A nanobody against a pentapeptide repeat-containing protein

The target was a pentapeptide repeat-containing protein from a Chloroflexota bacterium: MNPQHLQAIKMGAAAVDDWRSENPSERLDLSGADLAGMNFTGWNLSRAILDNADLSGACLRGADLSEAWARRTKFVEADLSNCALFRTSLAGADLRDADLSNTNMYRCILRDAVLNDGTNFDGAWAAKVIWPDTNK

The starting binder was a nanobody (VHH) of 118 residues: QVKLEESGGGLVQAGGSLRLSCAASGSDFYDYIIGWFRQAPGKEREFVADIDWRKSSPYYADSVKGRFTIYRDNYKNTVYLQMNSLKPEDTAVYYCNAFDTYTEEDYWGQGTQVTVSS

Folding the sequences together gives this model.
Amino acid sequence: MNPQHLQAIKMGAAAVDDWRSENPSERLDLSGADLAGMNFTGWNLSRAILDNADLSGACLRGADLSEAWARRTKFVEADLSNCALFRTSLAGADLRDADLSNTNMYRCILRDAVLNDGTNFDGAWAAKVIWPDTNK
Amino acid sequence: QVKLEESGGGLVQAGGSLRLSCAASGSDFYDYIIGWFRQAPGKEREFVADIDWRKSSPYYADSVKGRFTIYRDNYKNTVYLQMNSLKPEDTAVYYCNAFDTYTEEDYWGQGTQVTVSS
Repeated sequence: MNPQHLQAIKMGAAAVDDWRSENPSERLDLSGADLAGMNFTGWNLSRAILDNADLSGACLRGADLSEAWARRTKFVEADLSNCALFRTSLAGADLRDADLSNTNMYRCILRDAVLNDGTNFDGAWAAKVIWPDTNK
Repeated sequence: QVKLEESGGGLVQAGGSLRLSCAASGSDFYDYIIGWFRQAPGKEREFVADIDWRKSSPYYADSVKGRFTIYRDNYKNTVYLQMNSLKPEDTAVYYCNAFDTYTEEDYWGQGTQVTVSS
């Protein structure tokens, strides 16, 4: 991760928005960060790098994760309801008991993601998703 | 090596039309999704439209629905973006993107400038 980007996260959504306006072609790098249980409701995290991060139990309700890289990211029991997951890579992510209800998952990548009966996709728009089963 | 060449950009007055072309080479594009993104000065890159090669199923950003049409050529590896009813806010560099759904690799063109004057 980039320590300055993690600091912007700790300062809140407005600091992240300011950073994004100043750096419109750069990705927020939070790779490997411990973000468990944090509240990102409604935050703009589009194009962020969350690879290998821990967001277990986090609230991301209504957050924009469009085009983010969240490969091998822990989302166990996370609230992702109403997220934008447009072109988001969740390859290898742990989504057990995560709530993905009412998300936009157009072209979302779930290759090798870990799902269970508690993973909620109710109301999700999942056109052209790459599912853990390569035949889907 | 996959190569994408955009063309058809230019200056047009508001309400006008342009057609962008993206000529793709260097692969079999059967399992690709090809489309367009744009970036205005000082703004983040944003999605415009895409189409999957195999089924020719287009998808559009809300801001362009009803004004833009994406389609592919039946005989060559070329994708078109017909842009009608252009607005000044459509002014941007337009980038062709090709996505290989099997390898999950993105390829990008060099971009073509579209300028819509009021």

The site lay almost entirely on loops of the target and was rich in positive charge. In the starting design, the binder's CDR2 set D50 against target R107, D52 against target K128, and Y59 against the target's aromatic pair F86 and Y106. CDR3 covered target I109 and R111. The framework also took part, with F37 and F47 resting on target R87 and F86, and E44 forming salt bridges to target R20 and R47.

Residues are numbered sequentially along each chain, without an antibody numbering scheme. None of these binders was made or assayed; all structures and binding effects were computed.

With Y102N applied to the starting design, binding was predicted to be maintained. Y102, in CDR3, had made a backbone hydrogen bond with target R111, whereas the asparagine only grazed that residue. Neither the ring nor this bond appeared to be essential.

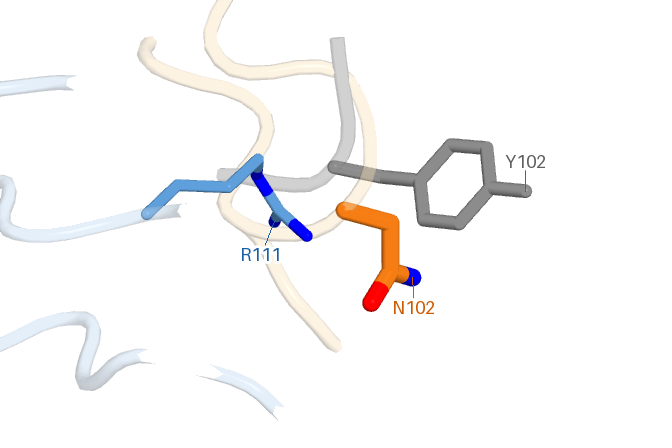
Y102N beside target R111, with the old side chain in gray, the new one in orange and the target in blue. Throughout, dashed lines are the polar contacts of just the one model drawn; a bond that most other predictions lack is treated as absent in the text.

Predicted affinity following D52W fell sharply from that of the starting design. The tryptophan still lay against target K128 but could not replace the aspartate's salt bridge to it, and binder F99 lost its contact with target R107. A large neutral ring was probably a poor exchange for a compact negative charge beside a lysine.

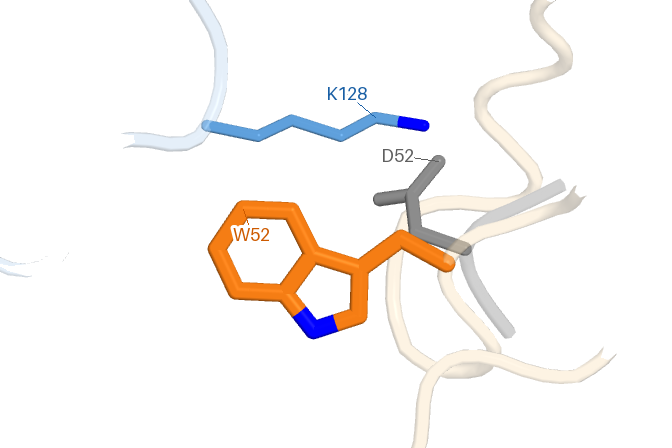
D52W beside target K128.

F99L, in CDR3, amounted to a severe downgrade in modelled binding. The phenylalanine had rested on target R107 and I109, and with leucine the binder could not be placed reliably on the target. A flat ring can lie along an arginine in a way that a branched chain cannot, and the loop as it stood in the starting design may have relied on that support.

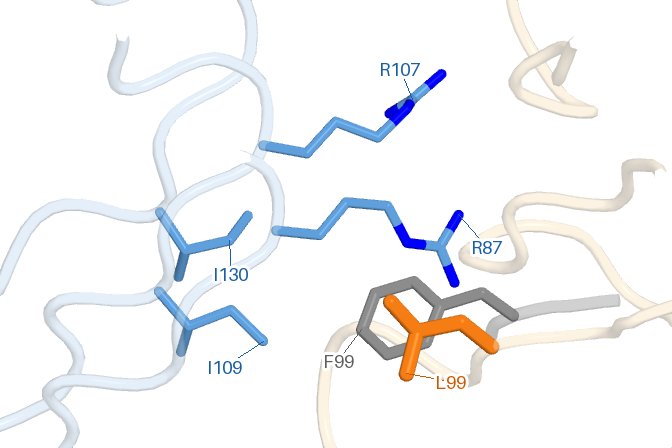
F99L with target R87, R107, I109 and I130.

After F99I+E104D, the binder was expected to hold the target far more loosely than the starting design did. The changes removed the ring at 99 and shortened the CDR3 glutamate that had lain across target I109 and paired with target R111. No dependable model of the complex emerged, so the new contacts were unknown and the loss could not be divided between the two changes.

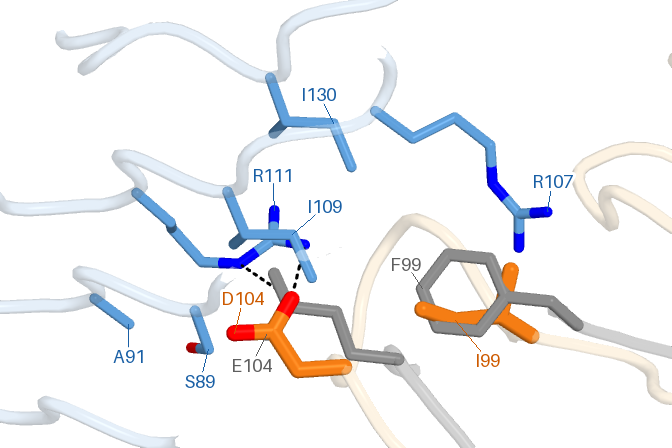
F99I+E104D with target S89, A91, R107, I109, R111 and I130.

Owing to T101F+E104Q, the modelled complex weakened. Binder F101 met target K128 and I130, and binder Q104 lay against target I109 and I130. However, two polar links to target R111 disappeared: the backbone hydrogen bond from position 101 and the salt bridge from 104. The new packing apparently did not repay their loss, although neither change was tried alone.

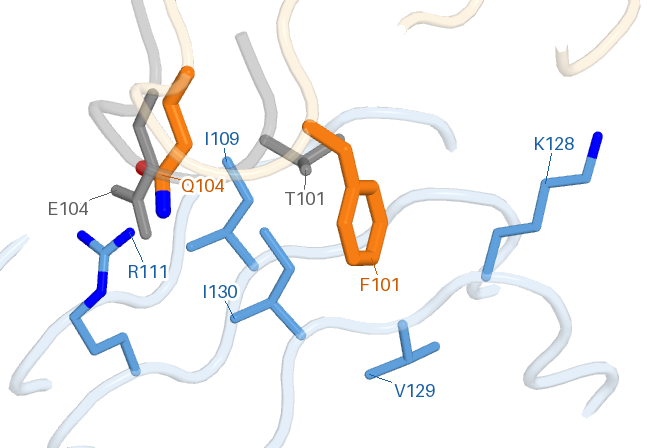
T101F+E104Q with target I109, R111, K128 and I130.

T101P seemed to enhance predicted affinity, and this variant became the best design so far. Proline kept the backbone hydrogen bond with target R111, while contacts shifted elsewhere. Binder D50 gained a salt bridge to target R87 and packing against target R107, and binder D52 gained a salt bridge to that same R107. In exchange, binder D106 lost its salt bridge to target R87, and binder D52 and F99 no longer packed against target K128 and R107, respectively. Proline restricts the backbone, and it may have held CDR3 in a shape that seated the CDR2 acids better among the target's arginines.

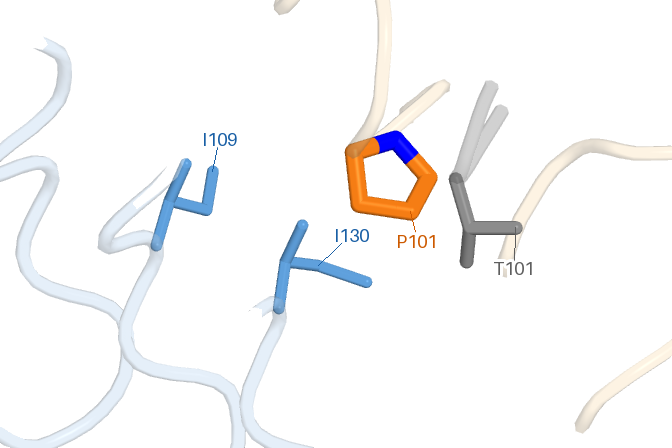
T101P with target I109 and I130.

With S57M+Y59S applied to the proline-bearing design, predicted binding was greatly reduced. In CDR2, S57 had made a backbone hydrogen bond with target K128, and Y59 had nestled against target F86, Y106 and W125. The variant gave no trustworthy binding arrangement. Serine is too small to cover that aromatic patch, which was a plausible cause, but the methionine could also have contributed.

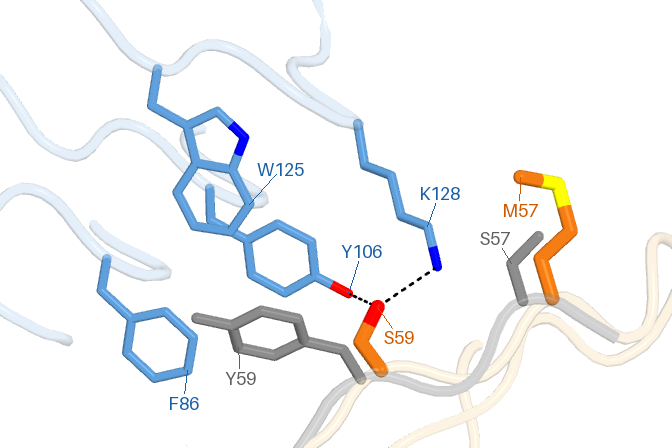
S57M+Y59S with target F86, Y106, W125 and K128.

Computed affinity following D52E decreased relative to the best design so far. In this background the aspartate had a salt bridge to target R107, and the longer glutamate reached both R107 and K128 of the target. The contacts thus did not explain the loss. The extra methylene may have carried a cost in strain or flexibility.

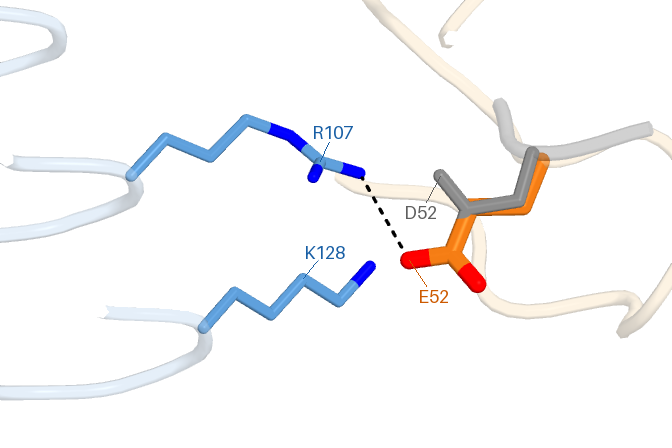
D52E with target R107 and K128.

D52E+S57D was a neutral pair of changes for predicted binding and was not kept. Binder E52 paired with target R107, while binder D57 retained the backbone hydrogen bond with target K128 and added packing and a salt bridge to it. Elsewhere, binder F37 and D50 lost their packing against target R87 and Y106, and a close approach of like charges between binder R45 and target R27 was relieved. Since D52E alone had been a setback, S57D appeared to compensate, probably by giving the lysine an acidic partner of its own.

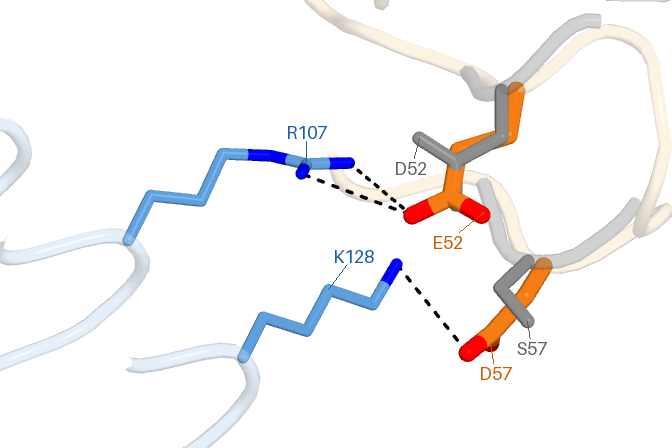
D52E+S57D with target R107 and K128.

After F29L+S57D, the binder was predicted to grip the target more tightly, and both changes joined T101P in the best design so far. D57 again added a salt bridge to its backbone hydrogen bond with target K128, this time with aspartate still at 52. Binder E44 gained packing against target R47, and binder D50 lost it against target Y106. Position 29, in CDR1, made no lasting contact with the target as either residue. The new charge pair was therefore the likelier source of the gain, though an indirect effect of F29L could not be excluded.

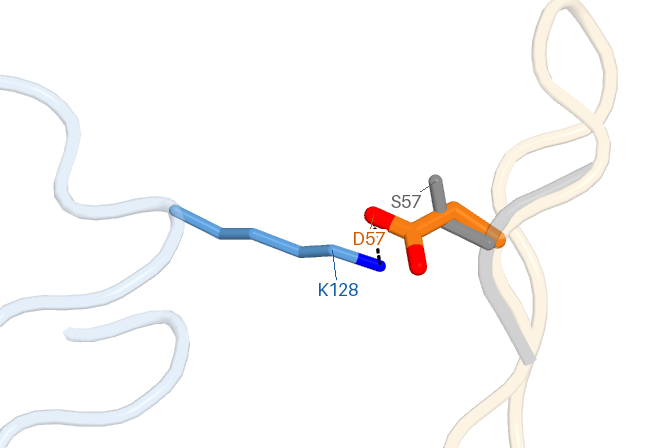
S57D beside target K128.

Under D31G+I33V, the modelled complex stayed about as stable as before, and the variant was set aside. Both changes lay in CDR1. Position 31 had no persistent contact before or after, and valine at 33 leaned on target R107 as isoleucine had, suggesting that the smaller branched chain sufficed. Binder D50 regained its packing against target Y106 and binder R45 no longer crowded target R27, without evident benefit.

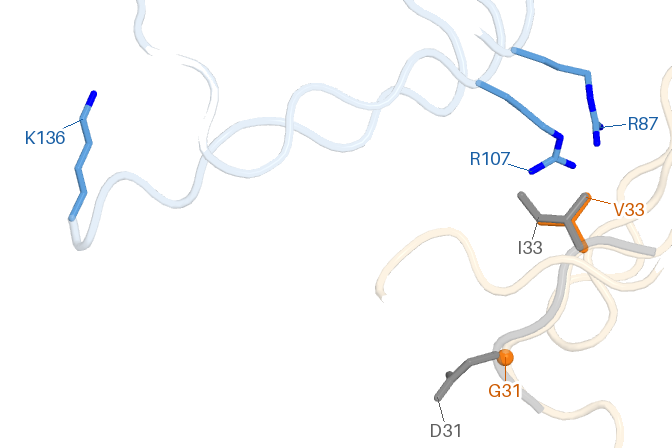
D31G+I33V with target R87, R107 and K136.

D52E, now made in the design carrying D57, seemed to diminish predicted affinity greatly. Here the aspartate had bridged both R107 and K128 of the target, and glutamate kept only the arginine. Binder F47 also lost contact with target R87. Together with the earlier result, this suggested that side-chain length mattered at 52 even when the charge was preserved.

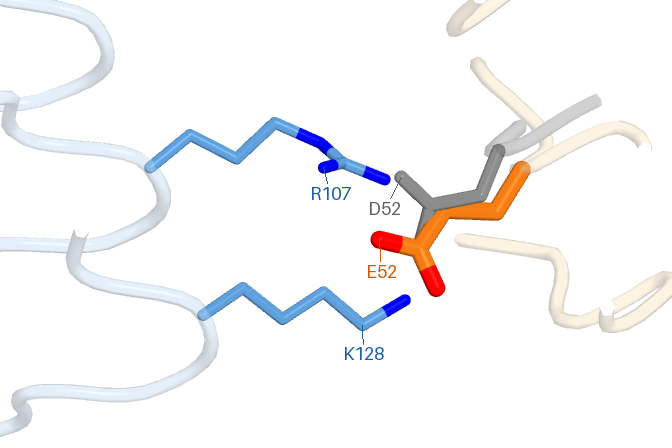
D52E beside target R107 and K128.

With D31G applied alone, binding was predicted to remain much the same, and the best design so far was unchanged. Neither aspartate nor glycine engaged the target steadily. Even near so basic a surface, an acid without a regular partner seemed to contribute little.

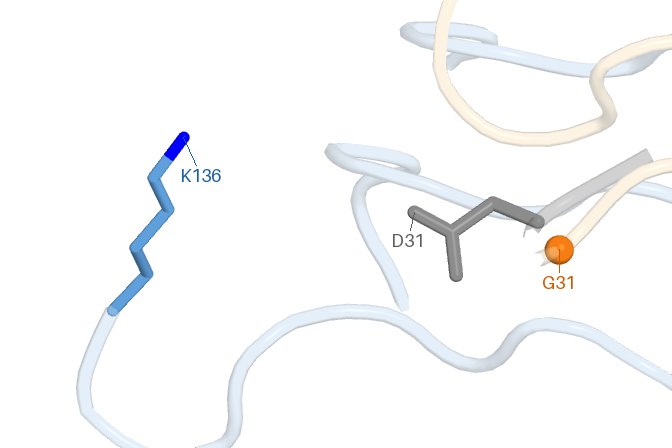
D31G with target K136.

Expected affinity following D52R+Y102F dropped far below that of the best design so far. Arginine at 52 gave up the salt bridges to target R107 and K128 and pressed its own positive charge against the lysine. Binder F102 kept the backbone hydrogen bond with target R111 but lost the tyrosine's contact with target I130, and binder F47 parted from target R87. Charge reversal was the more probable cause, given the sensitivity of position 52, although the variant did not separate the two changes.

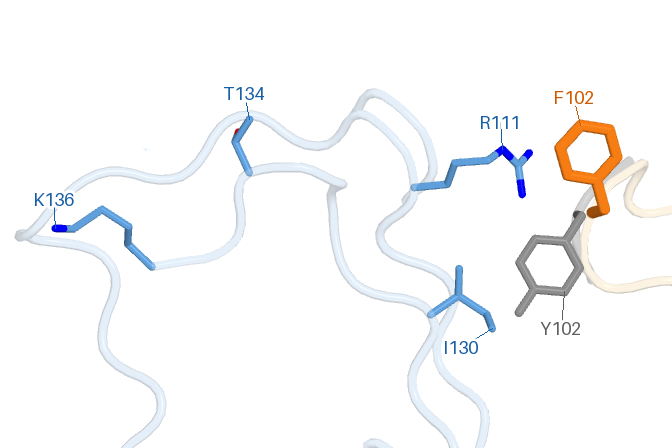
Y102F with target R111, I130, T134 and K136.

D50E+Y59I was a large downgrade to computed binding. Glutamate at 50 reproduced the aspartate's contacts, including the salt bridges to target R87 and R107 and the hydrogen bond to target Y106. Isoleucine at 59 reached only Y106 of the target, leaving its F86 and W125. Binder D52 also lost its salt bridge to target K128, and binder F47 its contact with target R87. Poorer coverage of the aromatic patch offered one explanation, but the longer acid might equally have displaced its neighbors.

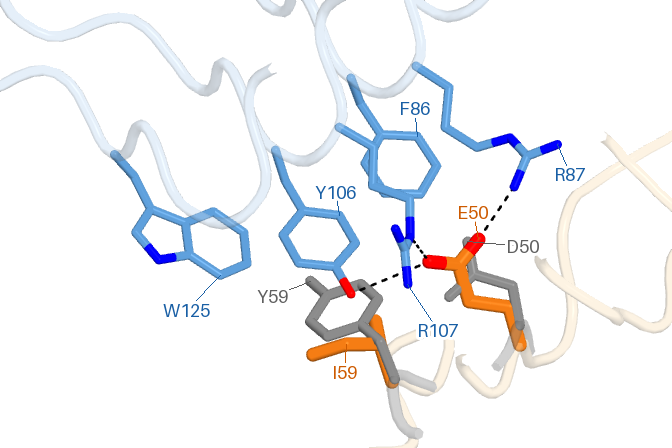
D50E+Y59I with target F86, R87, Y106, R107 and W125.

After I33V+F99L, the binder was predicted to hold the target more tightly than the best design so far, and both changes were kept. Binder V33 preserved the contact with target R107. Binder F99 had rested on target I109, whereas leucine merely brushed target R87. Binder D50 regained packing against target Y106, and binder E44 lost it against target R47. These contacts did not readily account for the gain. F99L had been very damaging in the starting design, where the ring also lay on target R107, but that contact had vanished with T101P, perhaps making the ring dispensable. I33V had looked neutral beside D31G, yet it may have cooperated with the leucine, so the credit belonged to the pair.

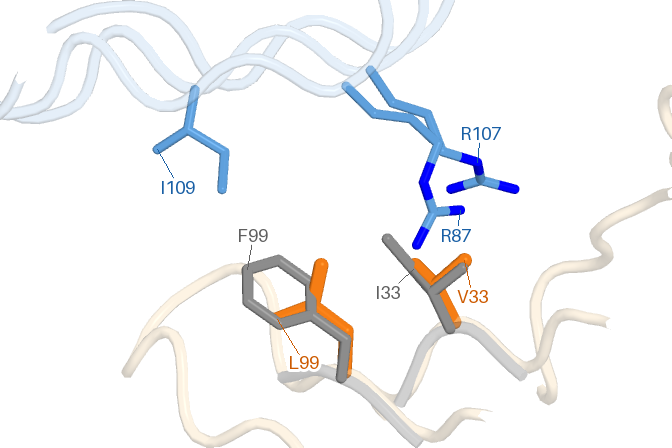
I33V+F99L with target R87, R107 and I109.

The best design overall carried F29L+I33V+S57D+F99L+T101P, had a confidently modelled interface, and was predicted to bind far better than the start: QVKLEESGGGLVQAGGSLRLSCAASGSDLYDYVIGWFRQAPGKEREFVADIDWRKSDPYYADSVKGRFTIYRDNYKNTVYLQMNSLKPEDTAVYYCNALDPYTEEDYWGQGTQVTVSS

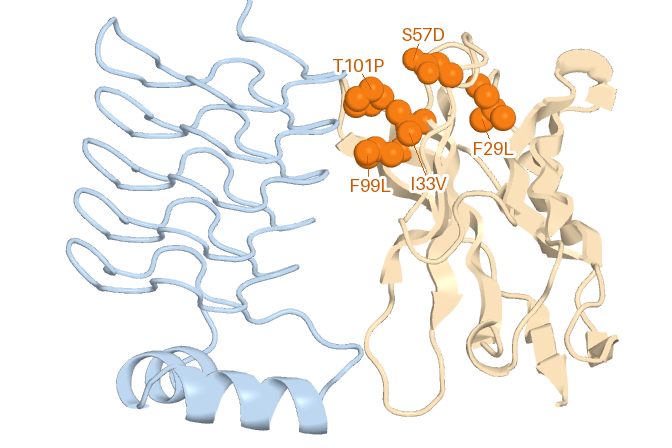
The final complex, with the target in pale blue, the binder in pale orange and the side chains that differ from the start as orange spheres.

The predictions favored a binder that met this target's basic loops with short, well-placed acids in CDR2: D50 for target R87 and R107, D52 for target R107 and K128, and D57 for target K128. They also favored keeping the aromatic Y59 over target F86, Y106 and W125, and the longer acid E104 against target R111, although positions 50, 59 and 104 were changed only in pairs. In CDR3, proline was preferred at 101, where the backbone bonded to target R111. Framework residues F37, Q39, E44, R45 and F47 supplied much of the remaining interface and were never varied.

Binder position 31 tolerated glycine, 33 accepted either valine or isoleucine, and 102 tolerated asparagine in the starting design. The predictions argued against a bulky, positive or merely longer side chain at 52, and against variants that removed the ring at 59 or shortened or neutralized the acid at 104. At 99 the preference depended on the surroundings, with phenylalanine favored in the starting design and leucine favored only alongside V33 in a design that already carried P101, D57 and L29.